User: The target is a eukaryotic Costars domain-containing protein: MDIDHEISLLVACLKRIAEPGPDGKLQTTFGKIFTDEILEQQLESLVGTMKAAKKRGIISFEGQMLLQGAHDHVVVTLLKDE
The starting antibody Fv, numbered sequentially along each chain, is: VH: QVQLVQSGAEVKKPGSSVKVSCKASGYTLNNDVIHWVRQAPGQGLEWMGWIVPIYDLTQYNEKFKGRVTITADKSTSTAYMELSSLRSEDTAVYYCARNTGRGMYWGQGTTVTVSS VL: DIQMTQSPSSLSASVGDRVTITCKASQNISSFYAWYQQKPGKAPKSLISSSGTLQSGVPSRFSGSGSGTDFTLTISSLQPEDFATYFCQQNYNDPWTFGQGTKVEIK

Predicted complex (target, then binder):
Amino acid sequence: MDIDHEISLLVACLKRIAEPGPDGKLQTTFGKIFTDEILEQQLESLVGTMKAAKKRGIISFEGQMLLQGAHDHVVVTLLKDE
Amino acid sequence: QVQLVQSGAEVKKPGSSVKVSCKASGYTLNNDVIHWVRQAPGQGLEWMGWIVPIYDLTQYNEKFKGRVTITADKSTSTAYMELSSLRSEDTAVYYCARNTGRGMYWGQGTTVTVSS
Amino acid sequence: DIQMTQSPSSLSASVGDRVTITCKASQNISSFYAWYQQKPGKAPKSLISSSGTLQSGVPSRFSGSGSGTDFTLTISSLQPEDFATYFCQQNYNDPWTFGQGTKVEIK
């Protein structure tokens, strides 16, 4: 599975579950992404894919570590629909 | 029940390279992020970089860029850290640490001694 | 790089004492911190992650608090197995950075 395809699946998930934030950009939380059943069946490494998407400027979120429980509240924003 | 087993201690000369292995026992590395951290004698911890093994995706601490290479072999569930152009200040214990998404788990450490 | 300033560098305490270790970040790191325990000759052990979350298997006498720049590790009733060095860490930005450590010794 190439990383570009995995990122496209993450973006599709965000379009499905996120809601417009204060700036109009789609936002959700790491906890909601982590527990999404559709995405769970599609991705090999959620945290790895999210780190790659952030590095490419496709999504934003605070911090450099994502752990279920500890970071469930971390806001994830879709920056680019490309 | 997550266990990381690292390769044994090494004694190296300045200017040479070292490659430390970190094998995941009882699971695959596919869903993990593997970090490398070192600790010089009597000192704190210093982060070197991470790899996402399934994608061979890496990020390095700029301090080590150009000297450190982090790789992984998915078939053996083993990550590697190679540090080149060794100096005496690279004498340290080198740790791998695994982020599973549910917790952070550390290998036992590998002592690398750089002496002339 | 974000600097983590840990205090005290060492302390002496008796079994049953309440121990508090503090850590200050050079900038706001929200709640993206962790605490580690390290015994001589052993690897660090993760105790607490962001927002005070205990890693599985860590006794409830350990707690973490703080957000922004000031963070605290508390051991409510020190046990003999708690004599170790403790490190704070930020994981808000790369590179990760760690405090210099606090050695907790038996009085």

Model: Every structure and binding outcome discussed here is a computational prediction, not a measurement.

User: What does heavy N99E + light F32Y + light T53S do?

Model: It underperforms the start in silico, so the start remains the baseline. Heavy N99 only grazes the target, whereas E99 forms a salt bridge with target K51, packs against M65 and hydrogen-bonds to the L66 backbone. Light Y32 adds a bond to the target E62 backbone, and light S53 keeps the contact with target A70. These apparent gains leave the decline unexplained.

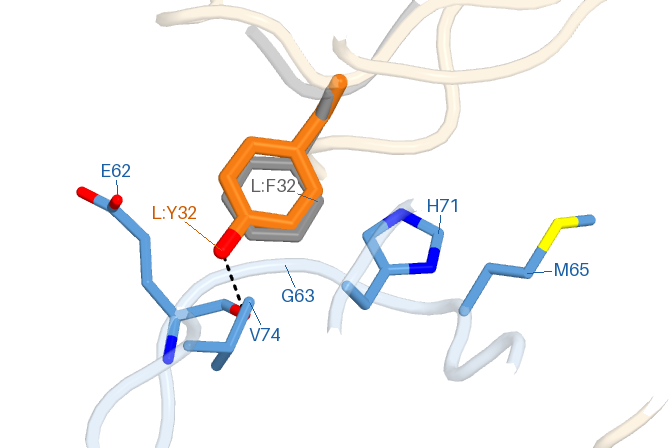
Light F32Y is shown near target E62, G63, H71 and V74, with the old side chain gray, the new one orange and the target blue. Here and below, any dashes link polar atoms that lie close in one sampled model; some don't hold up in repeat predictions, and the text doesn't count them.

User: And heavy I54L?

Model: This mutant is more likely to bind, by the model, and becomes the baseline. The CDR-H2 side chain moves from target E44 to M1. A methionine plausibly suits a hydrophobic residue better than a charged glutamate does.

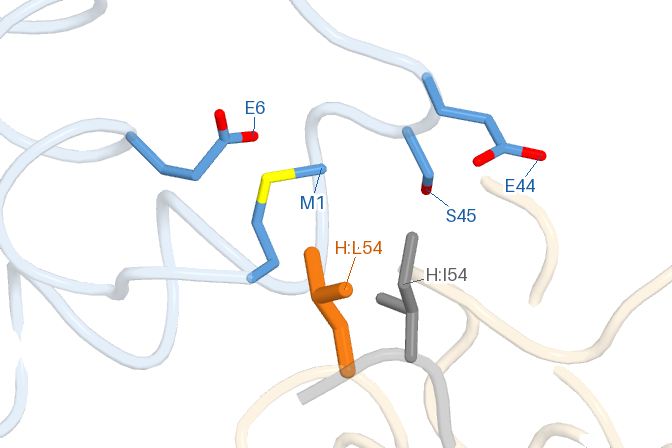
Heavy I54L is shown with target M1, E6, E44 and S45.

User: What about heavy N30T + heavy N99E + light F32W?

Model: It ties with the baseline in silico and is not kept. Heavy T30 gives up asparagine's hydrogen bond to target E44, while heavy E99 gains the salt bridge to target K51. Light W32 covers the same target patch as phenylalanine, and light W96 gains a bond to the target Q64 backbone. Gains and losses may cancel.

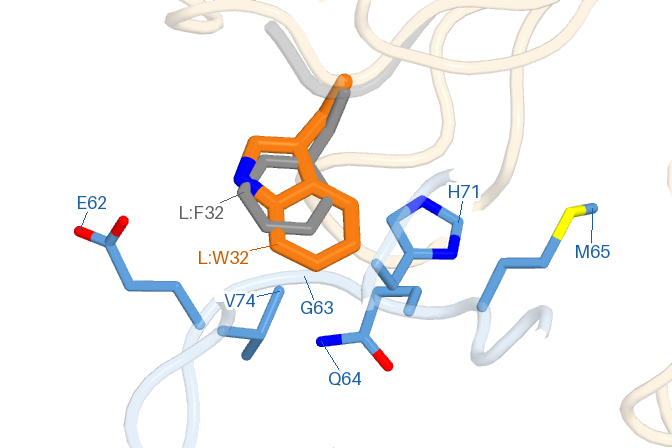
Light F32W is shown with target E62 through M65, H71 and V74.

User: How does heavy V33I + light F32Y + light N91H fare?

Model: By the model, it is far less likely to bind. Heavy I33 adds target V47 to its contact with K51, and light H91 keeps asparagine's contacts with target Q64 and M65. However, light Y32 loses target V74, and heavy N99 loses its bond to the target L66 backbone. Larger side chains may crowd this region.

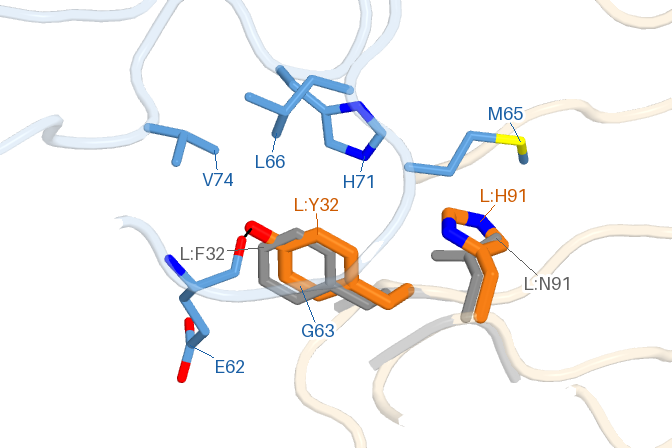
Light F32Y and N91H are shown with target E62, G63, M65, L66, H71 and V74.

User: Heavy T28Y + light Y92F + light D94T?

Model: The mutant underperforms in silico. Heavy T28's hydrogen bond to target E44 disappears, and light F92 lacks the hydroxyl that bonded to target E62. Light T94 still rests against target Q64, but heavy Q59 releases target K55. The lost polar contacts may together explain the drop.

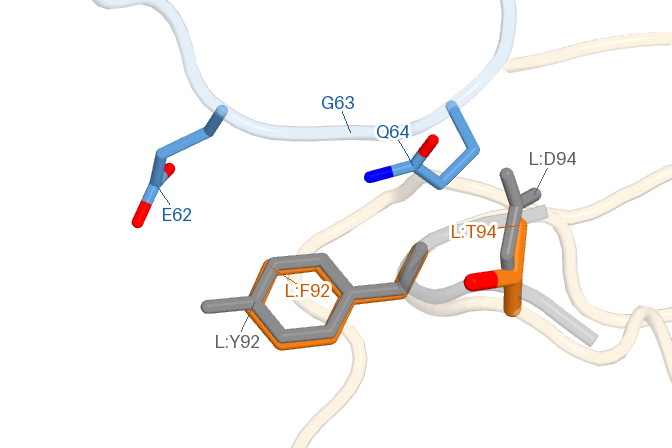
Light Y92F and D94T are shown with target E62, G63 and Q64.

User: What happens with heavy N30T + heavy M104F + light F32W?

Model: It outperforms the baseline in silico, and all three replacements carry forward. Heavy F104 takes over methionine's packing against target M65, and light W96 again bonds to the target Q64 backbone. The tied mutant also had heavy T30 and light W32, but with heavy N99E instead of M104F. That hints that an aromatic ring suits M65's sulfur-containing side chain, though F104 is not tested alone.

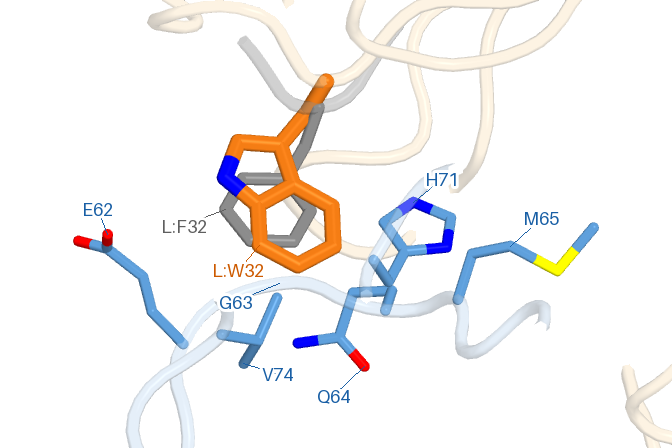
Light F32W is drawn beside target E62 through M65, H71 and V74.

User: And heavy F104I + light S49P + light D94W?

Model: Binding becomes far less likely, by the model. Heavy I104 still touches target M65, light P49 in the framework gains packing on target L67, and light W94 adds a bond to target Q64. Light W96 loses its bond to that residue's backbone. Losing the ring or straining the framework with proline could be responsible.

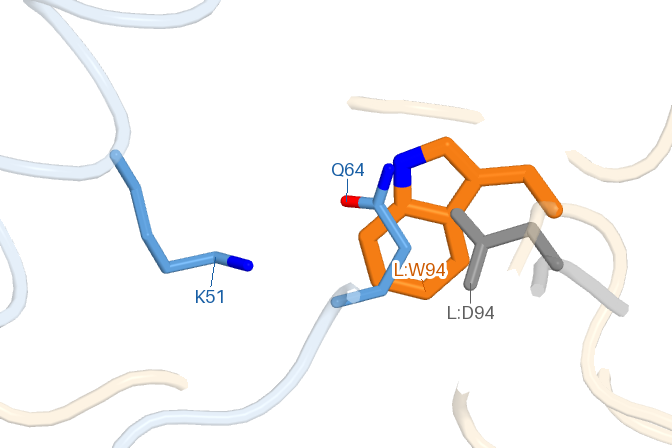
Light D94W is shown with target K51 and Q64.

User: What about light S49Y + light T53I + light Y92T?

Model: In silico, this one underperforms. Light Y49 packs against target L67 and A70, which serine only brushed, but light I53 loses target G69. Light T92 appears too short to reach target E62, and the light W96 bond goes too. These losses may outweigh the new packing.

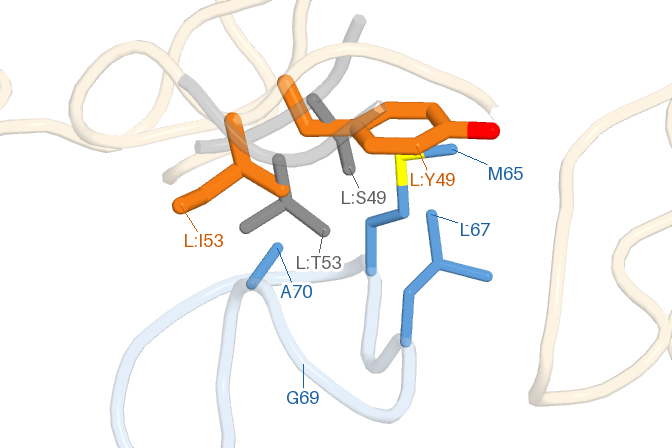
Light S49Y and T53I are shown with target M65, L67, G69 and A70.

User: Heavy L54R + heavy F104K + light S49D?

Model: It underperforms by a wide margin in silico. Heavy R54 forms salt bridges with target E6 and E44, a natural charge match. But heavy K104 and light D49 put charges against hydrophobic target M65 and L67, which is probably costly. Hydrogen bonds from heavy T58, light Y92 and light W96 also vanish.

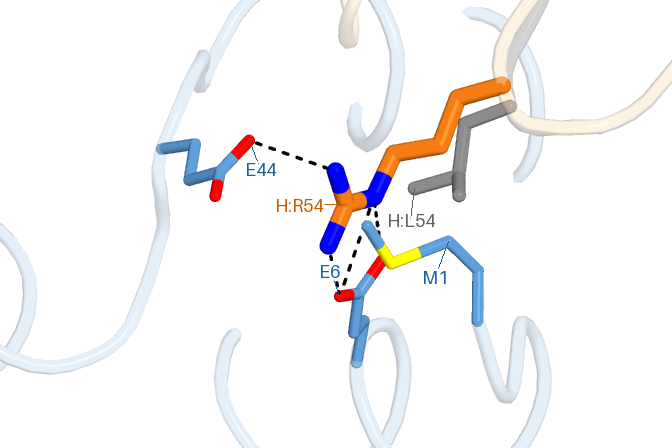
Heavy L54R is shown with target M1, E6 and E44.

User: How about heavy V52K + light Y92F + light D94L?

Model: The model makes it far less likely to bind, and places it differently. Heavy V52 sat against target G48, whereas K52 bonds to the backbone of target K15, R16 and A18. Light F92 moves to target K32, and light L94 has no stable partner. A long, charged lysine may not fit against G48.

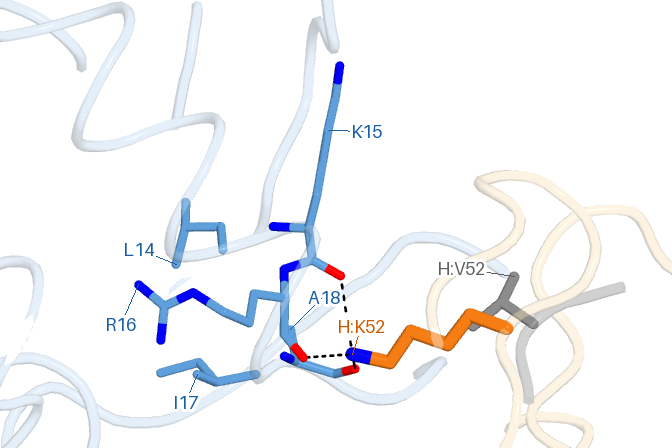
Heavy V52K is shown with target L14 through A18, with the old binder laid onto the new pose.

User: What does light S30R do alone?

Model: The mutant matches the baseline in silico and is not kept. Serine has no lasting contact here, while arginine forms a salt bridge with target E62, and heavy N31 loses target S45. A salt bridge at the rim may add little because water competes for both charges.

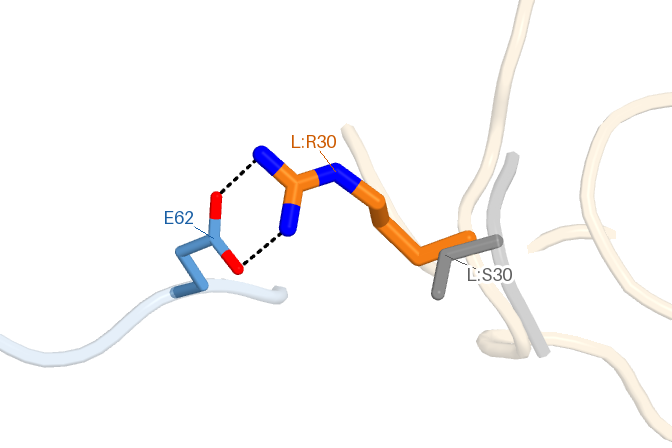
Light S30R is shown with target E62.

User: And heavy L57V + heavy G101R + light T53I?

Model: This combination is much less likely to bind, by the model. Heavy V57 keeps target A52 and K55, while light I53 again loses target G69. Heavy R101 retains glycine's backbone bond to target Q68 but takes over target F34 from heavy R102. Heavy N99 and light W96 lose their bonds to the target backbone, so the added bulk may disturb CDR-H3.

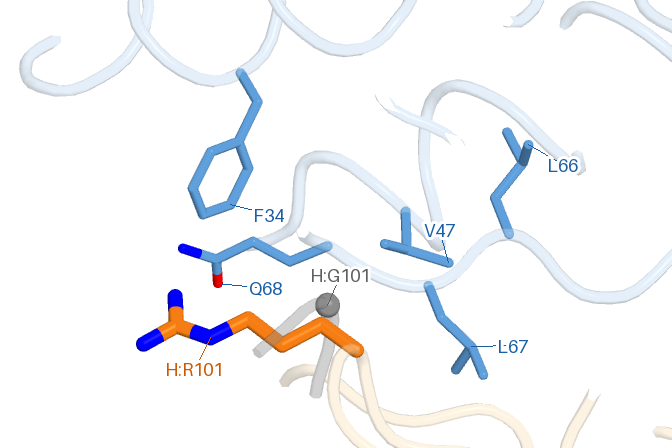
Heavy G101R is shown with target F34, V47, L66, L67 and Q68.

User: Heavy T58M?

Model: It is about as likely to bind as the baseline, by the model, and is not adopted. Heavy 58 loses its backbone bond to target K55, light Y92 leaves target E62, and the light W96 bond disappears. Light S50 gains packing on target H71. Those lost contacts therefore seem dispensable here, which cautions against blaming them for earlier declines.

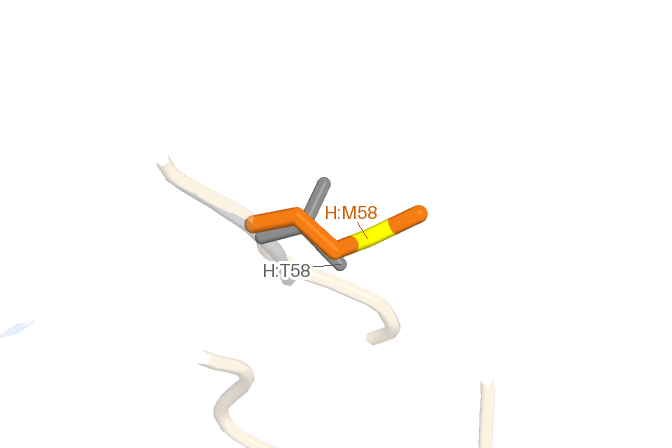
Heavy T58M is shown with no target residue close enough to draw.

User: What about heavy V52P + heavy F104H + light D94E?

Model: It underperforms heavily in silico, and no reliable pose emerges. The original residues touched target G48, M65 and Q64, respectively. Proline may distort CDR-H2, and histidine is more polar than phenylalanine, but there are no new contacts to judge from.

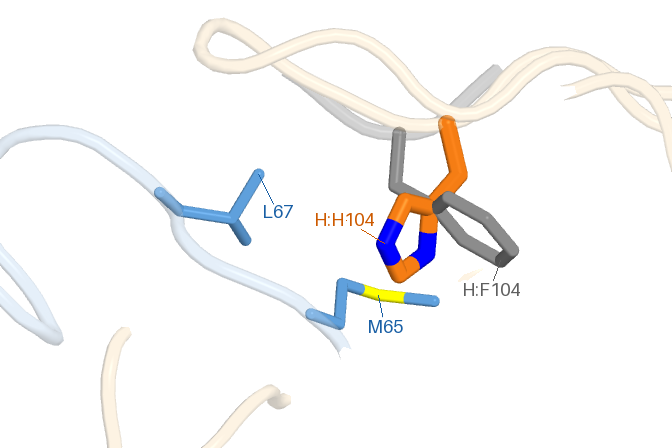
Heavy F104H is shown with target M65 and L67.

User: And heavy L54R + heavy N99E + light S51N?

Model: This mutant outperforms in silico and becomes the baseline. Heavy L54 had only a glancing contact in the previous baseline, whereas R54 packs against target M1 and pairs with E6 and E44. Heavy E99 adds the salt bridge to target K51 and packing on V47. Light N51 bonds to the backbone of target A70, which serine only skimmed. Charge matching plausibly helps, but both heavy replacements also appear in mutants that bring no gain, so none of the three earns sole credit.

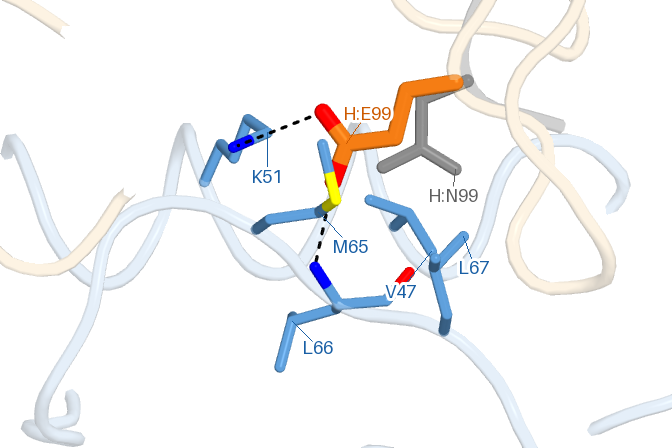
Heavy N99E is shown with target V47, K51, M65, L66 and L67.

User: Which design is best overall?

Model: That last mutant, which far outperforms the start in silico and has a confidently predicted interface. It carries heavy N30T + L54R + N99E + M104F and light F32W + S51N: VH: QVQLVQSGAEVKKPGSSVKVSCKASGYTLTNDVIHWVRQAPGQGLEWMGWIVPRYDLTQYNEKFKGRVTITADKSTSTAYMELSSLRSEDTAVYYCARETGRGFYWGQGTTVTVSS VL: DIQMTQSPSSLSASVGDRVTITCKASQNISSWYAWYQQKPGKAPKSLISSNGTLQSGVPSRFSGSGSGTDFTLTISSLQPEDFATYFCQQNYNDPWTFGQGTKVEIK

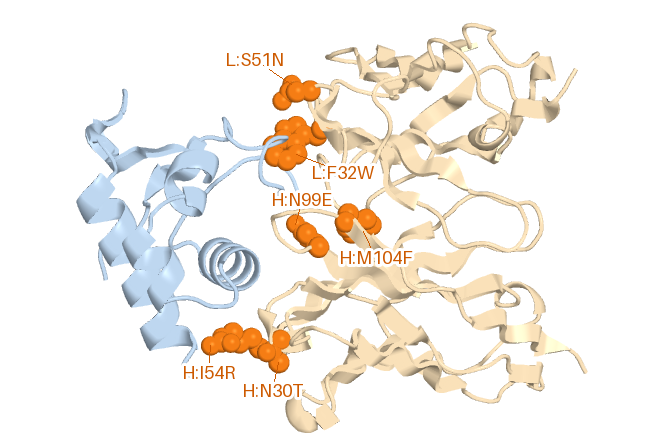
The final complex is shown with the target pale blue, the binder pale orange and side chains that differ from the start as orange spheres.

User: What does this target want from a binder?

Model: The predictions favor hydrophobic packing around target M65, from heavy F104 and light W96, with aromatic light W32 over target E62, G63, H71 and V74. Heavy G101, light N91, light W96 and light N51 hydrogen-bond to the target loop's backbone.

On the helical side, they favor compact heavy V52 against target G48, with heavy Y55 bonding to target E6 and T49. The best design also matches charges, placing heavy R54 between target E6 and E44 and heavy E99 beside target K51.

Although the evidence comes from combined replacements, the predictions argue against charged or polar residues at heavy 104, lysine or proline at heavy 52, extra bulk at heavy 101 and replacing light S49. An added contact alone does not reliably improve predicted binding.